Side-chain changes in a minibinder against MraZ

The target is MraZ, a transcriptional regulator from Bacillota.

Target sequence: MFMGTYYNSIDAKNRMIVPSEFREELGYECVITRSIDRCLTIYSMEEWNQQMEKISRLPESDESVRMFIRYTYANARKREFDKQGRIIIPPELIRYAGIEKELVTMGVMKRIEIWSREIWETPENAGTMDGEDFAAALKKYNF

The site is built from helices, strands and a short loop that sets an isoleucine beside an aspartate. It mixes aromatic and other nonpolar side chains with charged ones, and the binder facing it is a helical miniprotein of 67 residues.

Starting binder sequence: MRISERIIRAGEDPDLTEAAVAELRRRHPDESTETQRLLLAYFAVLNDDDPAAVEGAQRMIDVLKRQ

A model of the two together, with the target as the first chain:
Amino acid sequence: MFMGTYYNSIDAKNRMIVPSEFREELGYECVITRSIDRCLTIYSMEEWNQQMEKISRLPESDESVRMFIRYTYANARKREFDKQGRIIIPPELIRYAGIEKELVTMGVMKRIEIWSREIWETPENAGTMDGEDFAAALKKYNF
Amino acid sequence: MRISERIIRAGEDPDLTEAAVAELRRRHPDESTETQRLLLAYFAVLNDDDPAAVEGAQRMIDVLKRQ
């Protein structure tokens, strides 16, 4: 379970420090991939394998399924932490997420999200939820 | 509002689908239509326990196929 917000940056070698609290849950390695929200996500190997298990149930006889599997695996990277707790972010993921220098790193239950700070701070992504929208979401799920 | 939330809302209200697609394209201007469909498919798999997420992703994929 990941929680908390961390403000950091990439260095000249495209490395970022993953907070030690997150690394305690991740172990020595993780998977980094793309999110549709124009950010990156980090998963534990366990969580990644559970996701890939879901995908493995799709019928590989279907060409569209094979293309989807290929795309999903091609855009994910396994990373091991160095002695300082850093990982290298692949250049294609840096470009995808619009990362220039500064990052926001957030624990969100089973995933870690990595945002360009500039993009995160736009009103569209600031994570502020209208109280009425939140109440509606709670009612929808019987809370 | 995040794209992920727009997807879920499109699953709850089909009238929101085309606006959600337009916003997806705006926020991912350098990504091909094929890539956008694959990102939506991945989102649906991750959220396969939420019918609105699955339905919204499918509706948006269908719109992208027509474009």
């Amino acid at each position: 379970m990941f929680m908390g917000t961390y403000y950091n940056s990439i260095d000249a070698k495209n490395r970022m420090i993953v907070p030690s609290e997150f690394r305690e849950e991740l172990g020595y390695e993780c998977v980094i991939t793309r999110s549709i929200d124009r950010c990156l996500t980090i998963y534990s190997m366990e969580e990644w394998n559970q996701q890939m298990e879901k995908i493995s149930r799709l019928p590989e006889s279907d060409e569209s399924v094979r293309m989807f599997i290929r795309y999903t695996y091609a855009n994910a990277r396994k990373r091991e932490f160095d002695k300082q707790g850093r990982i290298i972010i692949p250049p294609e993921l840096i470009r995808y997420a619009g990362i220039e220098k500064e990052l926001v790193t957030m624990g969100v239950m089973k995933r870690i999200e990595i945002w360009s700070r500039e993009i995160w701070e736009t009103p569209e992504n600031a994570g502020t939820m209208d109280g009425e929208d939140f109440a509606a979401a709670l009612k929808k799920y019987n809370f | 509002m995040r794209i992920s939330e727009r997807i879920i809302r499109a699953g709850e209200d089909p009238d929101l689908t085309e606006a959600a697609v337009a916003e997806l394209r705006r926020r991912h201007p350098d990504e091909s239509t094929e890539t956008q469909r694959l990102l939506l498919a991945y989102f649906a798999v991750l959220n396969d326990d939420d019918p609105a997420a699955v339905e919204g992703a499918q509706r948006m994929i269908d719109v992208l196929k027509r474009q």

Nothing here is measured at the bench: structures and effects on binding are all computed. Each mutant is made from the best design so far, called the baseline, and is compared with it. Every change is in the binder.

1. Does L40->K do anything to binding at all? Yes, it is predicted to weaken it greatly. L40, in the binder's third helix, rests against I36 in the target's loop. With lysine there, the binder can no longer be placed reliably, so its new contacts are unknown. The likely problem is a charge where two nonpolar side chains otherwise meet. The baseline keeps L40.

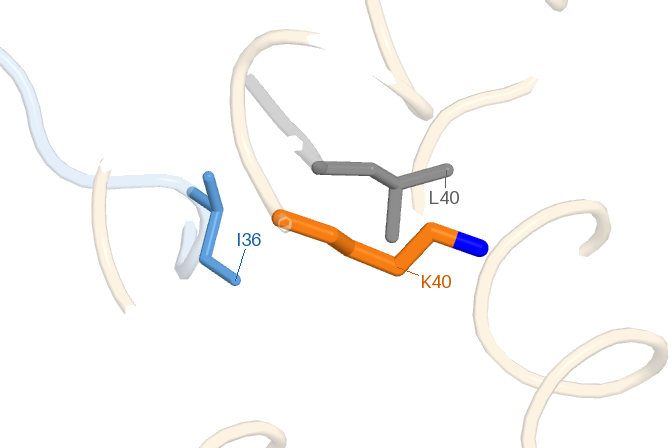
L40->K is shown near target I36, with the old side chain in gray, the new one in orange and the target residue in blue. Throughout, dashed lines are the polar contacts of just the one model drawn; only those that persist from model to model count as bonds in the text.

2. Is the effect of E12->Q on affinity positive, negative, or null? Negative, and the predicted loss is large. E12, in the first helix, forms a salt bridge with target K140. Glutamine has a similar shape but no charge, and finds no lasting partner. The binder also shifts, and its D48 stops lying against target K54, so the loss may reflect that rearrangement more than the missing charge pair. E12 stays.

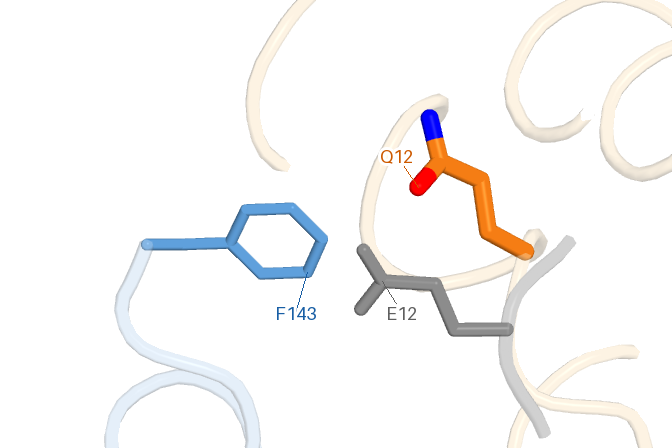
E12->Q is shown with target F143, the old binder overlaid on the new pose.

3. What verdict would you give S4->G for binding the target? Unfavourable; computed binding drops sharply. S4, in the first helix, hydrogen-bonds to target D37 through both backbone and side chain, whereas glycine only grazes it. Binder I7 also leaves target I36, while binder F43 gains contact there. Glycine has no hydroxyl to offer the aspartate, and its flexibility may unsettle the start of the helix. S4 is kept.

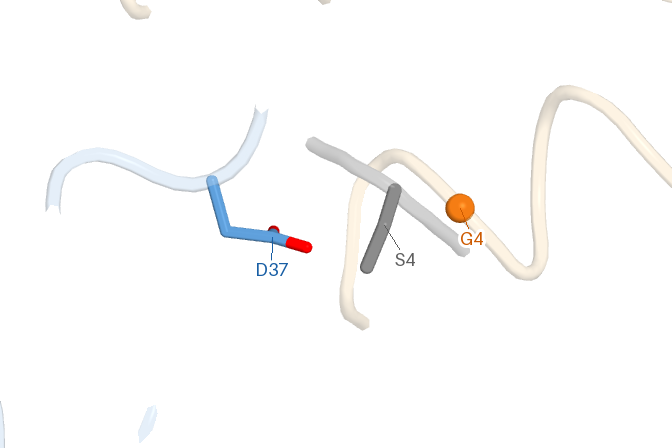
S4->G is shown beside target D37.

4. Could you check whether I7->Y gives the target a stronger partner than the baseline? No, the prediction is a far weaker one. I7, in the first helix, is another nonpolar neighbour of target I36. The tyrosine mutant yields no trustworthy placement on the target. A long ring with a polar tip plausibly fails to fit among the side chains gathered around that residue. I7 remains.

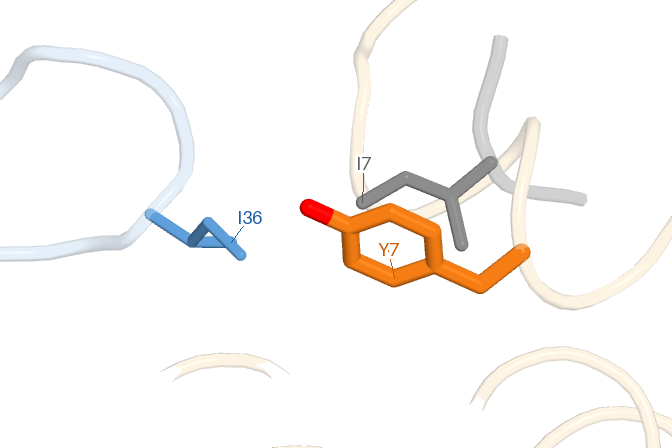
I7->Y is shown beside target I36.

5. Verdict on L46->F? Beneficial, by prediction. Near the end of the third helix, leucine reaches only target Q51, while phenylalanine lies against Y43, W48, Q51 and M52. The larger ring appears to fill a partly aromatic patch that leucine leaves uncovered. Elsewhere, binder H28 gains packing with target I36 and a hydrogen bond to R38, and the backbone of binder V45 bonds to target K54. Binder E31 loses its packing with target Y96, and binder Y42 its hydrogen bond to target Q51. This mutant becomes the baseline.

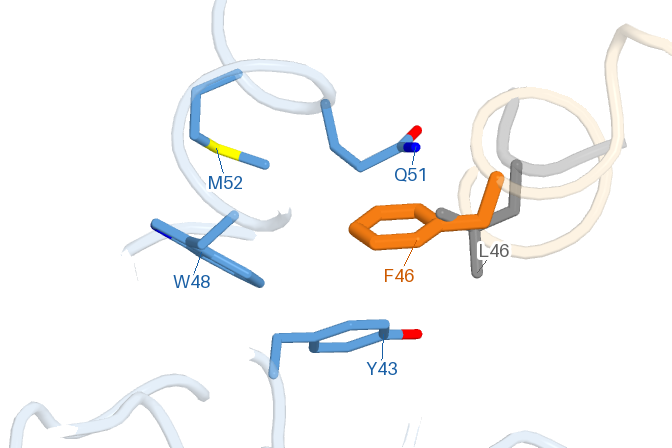
L46->F is shown among target Y43, W48, Q51 and M52.

6. Would I3->N tighten or loosen the grip on the target? Loosen it, and severely, in the model. I3, early in the first helix, touches target I36 and makes a backbone hydrogen bond to D37. Asparagine keeps both and adds a bond to the I36 backbone. However, binder H28 loses its own bond to that backbone, and binder R2 loses its salt bridge to target D37 and its packing with W115. Binder L39 gains contact with target Y96, but the polar newcomer seems to disturb more than it supplies. I3 stays.

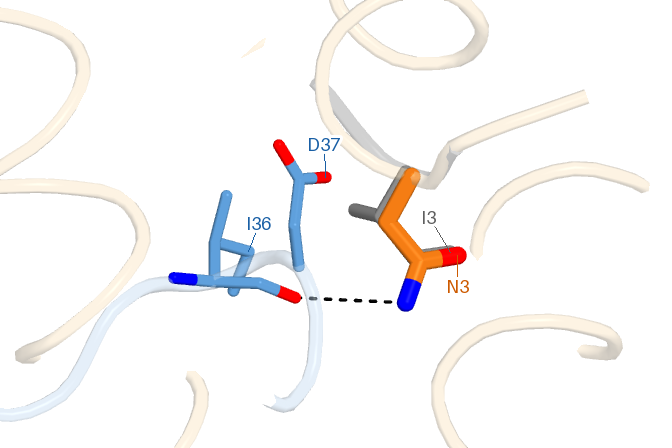
I3->N is shown with target I36 and D37.

7. Does L38->V do anything to binding at all? Yes, it weakens predicted binding. Both side chains sit against target F68 and Y71 from the third helix, so the contacts alone do not explain the result. Valine is shorter and less suited to helices, and may cover the two rings less well. L38 is retained.

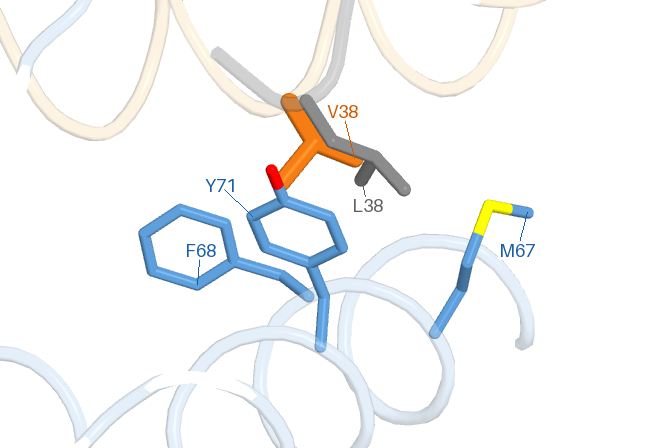
L38->V is shown with target M67, F68 and Y71.

8. Is the effect of A52->E on affinity positive, negative, or null? Null, or close to it, as computed. In the fourth helix, neither alanine nor glutamate makes a persistent contact with the target, which probably explains why the added charge matters so little. The baseline keeps A52.

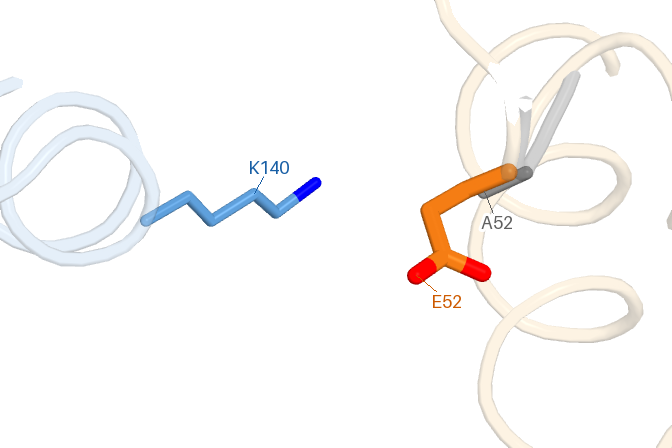
A52->E is shown with target K140.

9. What verdict would you give Y42->Q for binding the target? Favourable; predicted binding goes up. In the baseline, this third-helix tyrosine leans on target T72. Glutamine instead hydrogen-bonds to T72 and rests against target F68. Binder T35 also gains contact with target Y71, and binder L38 with target M67. A slimmer side chain that can pair with the threonine may let the helix settle more closely. Q42 joins F46 in the new baseline.

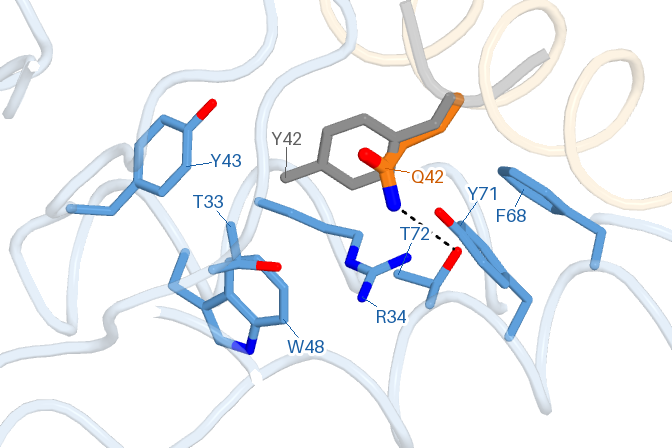
Y42->Q is shown among target residues including Y43, W48, F68, Y71 and T72.

10. Does I3->F give the target a stronger partner than the baseline? No, it is expected to give a weaker one. Phenylalanine preserves isoleucine's contact with target I36 and its backbone bond to D37, and binder F43 now reaches I36 too. Yet binder R2 no longer nestles against target D37, nor binder L38 against target M67. The ring may be nudging its neighbours out of place, suggesting that shape matters here as well as nonpolar character. I3 stays.

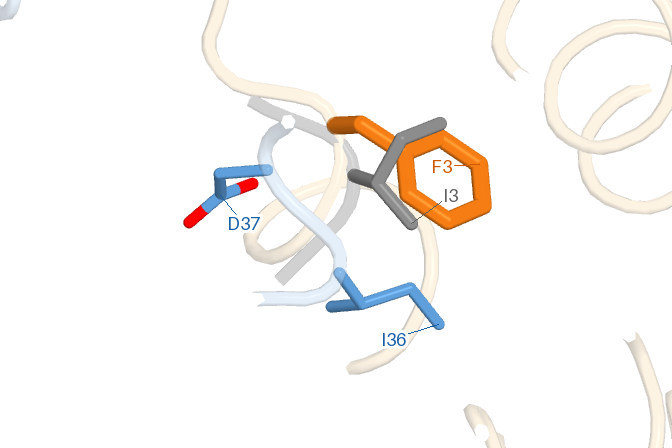
I3->F is shown with target I36 and D37.

11. Verdict on F46->N? Detrimental, according to the prediction. Phenylalanine's broad contact with target Y43, W48, Q51 and M52 dwindles to a brush with Y43, Q51 and K54. The salt bridge from binder R9 to target D133 also goes. A small polar amide presumably cannot cover this patch, in keeping with phenylalanine's advantage over leucine. F46 is kept.

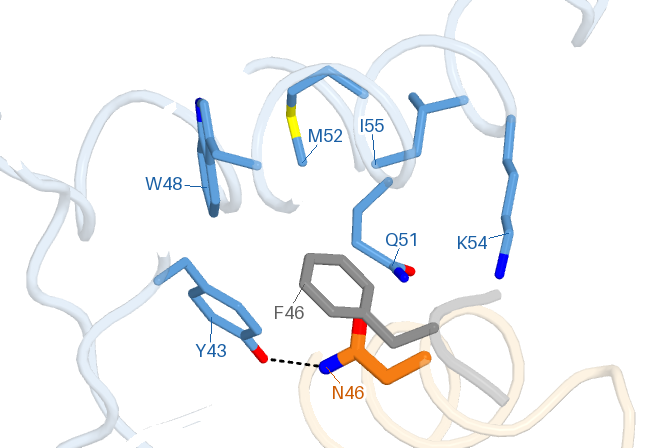
F46->N is shown with target Y43, W48, Q51, M52, K54 and I55.

12. Would L40->M tighten or loosen the grip on the target? Loosen it, as modelled. Leucine meets target I36, but methionine holds no stable contact with the target, and binder L38 parts from target M67. The penalty is milder than with lysine, perhaps because methionine is at least nonpolar, though leucine's branched shape seems to fit better. L40 remains.

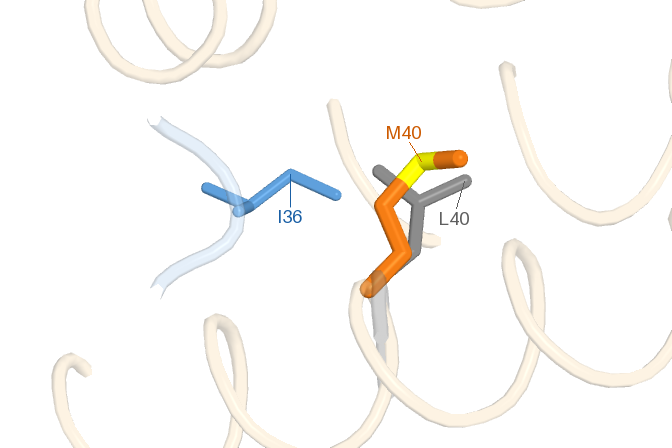
L40->M is shown near target I36.

13. Does L24->W do anything to binding at all? Yes, the computed binding is weaker. From the second helix, both leucine and tryptophan touch target I36. With tryptophan, however, binder I3 loses its packing there, binder H28 loses its bond to the I36 backbone, and binder R9 loses its salt bridge to target D133. New contacts from binder L39 to target Y96 and binder F43 to target I36 do not compensate. The bulky indole probably crowds the cluster around the loop. L24 stays.

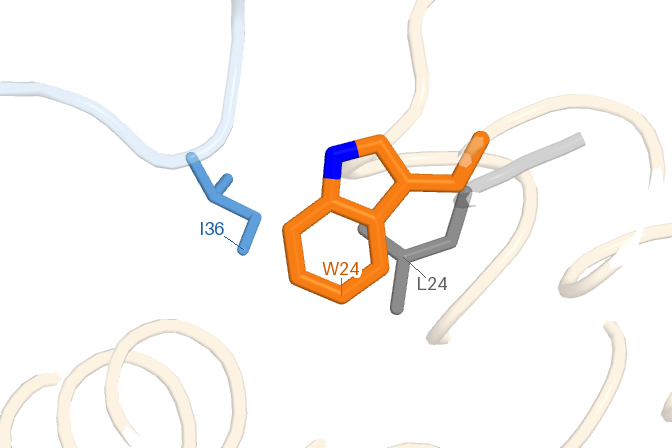
L24->W is shown beside target I36.

14. Is the effect of E12->G on affinity positive, negative, or null? Roughly null, in the prediction. Here E12 lies along target K140, pairs with its charge and hydrogen-bonds to Y141, and glycine does none of this. Binder I7 and L38 also lose touch with target I36 and M67, respectively. New hydrogen bonds, from the backbone of binder I8 to target K140 and from binder D50 to target Y141, may offset the losses. So the salt bridge looks dispensable in this baseline, despite glutamine's poor showing in the starting design. The change is not carried forward.

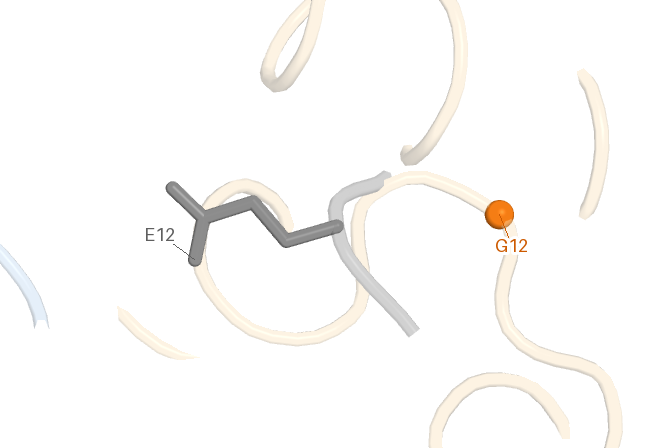
E12->G is shown with the old binder overlaid on the new pose and no target residue near enough to draw.

15. What verdict would you give Q42->L for binding the target? Unfavourable; modelled binding goes down. Leucine touches target F68 and T72 but cannot make glutamine's hydrogen bond to T72. Binder V45 gains contact with target I55, while binder L38 loses target M67. Tyrosine and leucine both merely press on the threonine and both rank below glutamine, which points to the hydrogen bond as the useful feature. Q42 is retained.

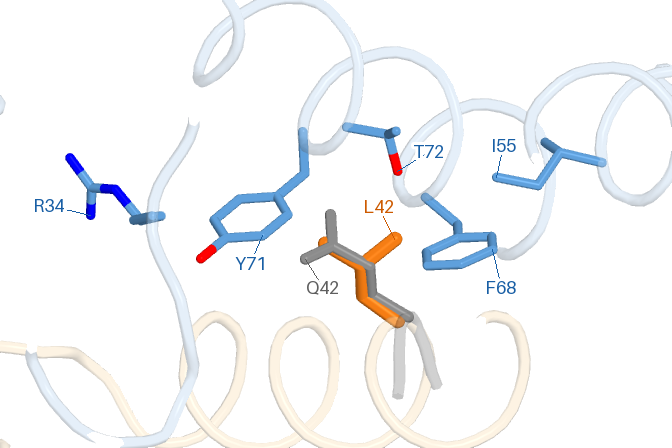
Q42->L is shown with target R34, I55, F68, Y71 and T72.

16. Could you check whether T35->V gives the target a stronger partner than the baseline? No, it is predicted to give an about equivalent one. Threonine and valine have similar shapes, and either lies against target Y71 from the third helix, so the hydroxyl seems unimportant. Binder R27 gains a backbone hydrogen bond to target R38, and binder L38 loses target M67. T35 stays.

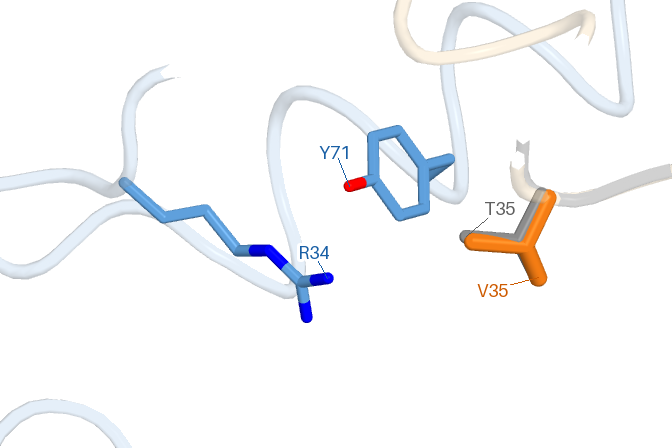
T35->V is shown with target R34 and Y71.

The best design overall is L46->F + Y42->Q. It is predicted to bind far better than the starting design, and its interface is modelled with confidence.

Final binder sequence: MRISERIIRAGEDPDLTEAAVAELRRRHPDESTETQRLLLAQFAVFNDDDPAAVEGAQRMIDVLKRQ

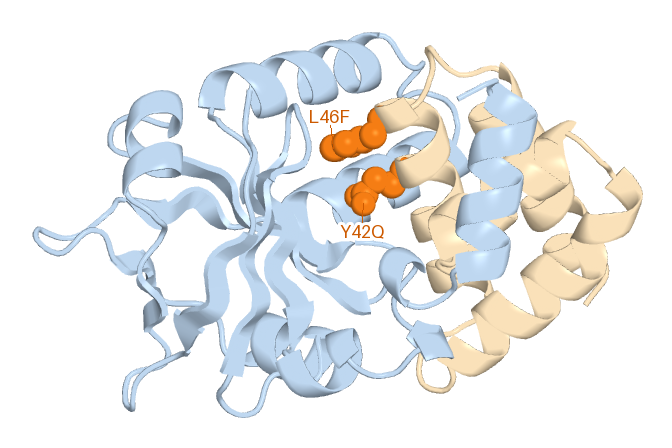
The whole final complex is shown with the target in pale blue, the binder in pale orange and the changed side chains, Q42 and F46, as orange spheres.

What does MraZ want from a binder? The predictions favor a close-fitting aliphatic collar around target I36, including binder I3, I7, L24 and L40. Next to it, they favor a hydrogen-bonding side chain, binder S4, for target D37. Binder R2 and H28 also hold this loop in the model, though neither is varied. Along the third helix, the preferred residues are leucine at 38 against target F68 and Y71, glutamine at 42 to bond with target T72, and phenylalanine at 46 to cover target Y43, W48, Q51 and M52.

The predictions disfavor charged, polar or bulky aromatic replacements in the collar, and even methionine at 40. They also count against glycine at 4, valine at 38, side chains at 42 that only pack, and smaller ones at 46. Valine at 35 and glutamate at 52 are tolerated without gain. Binder position 12 calls for caution, since glycine is tolerated in one background while glutamine shifts the pose and sharply lowers predicted binding in another.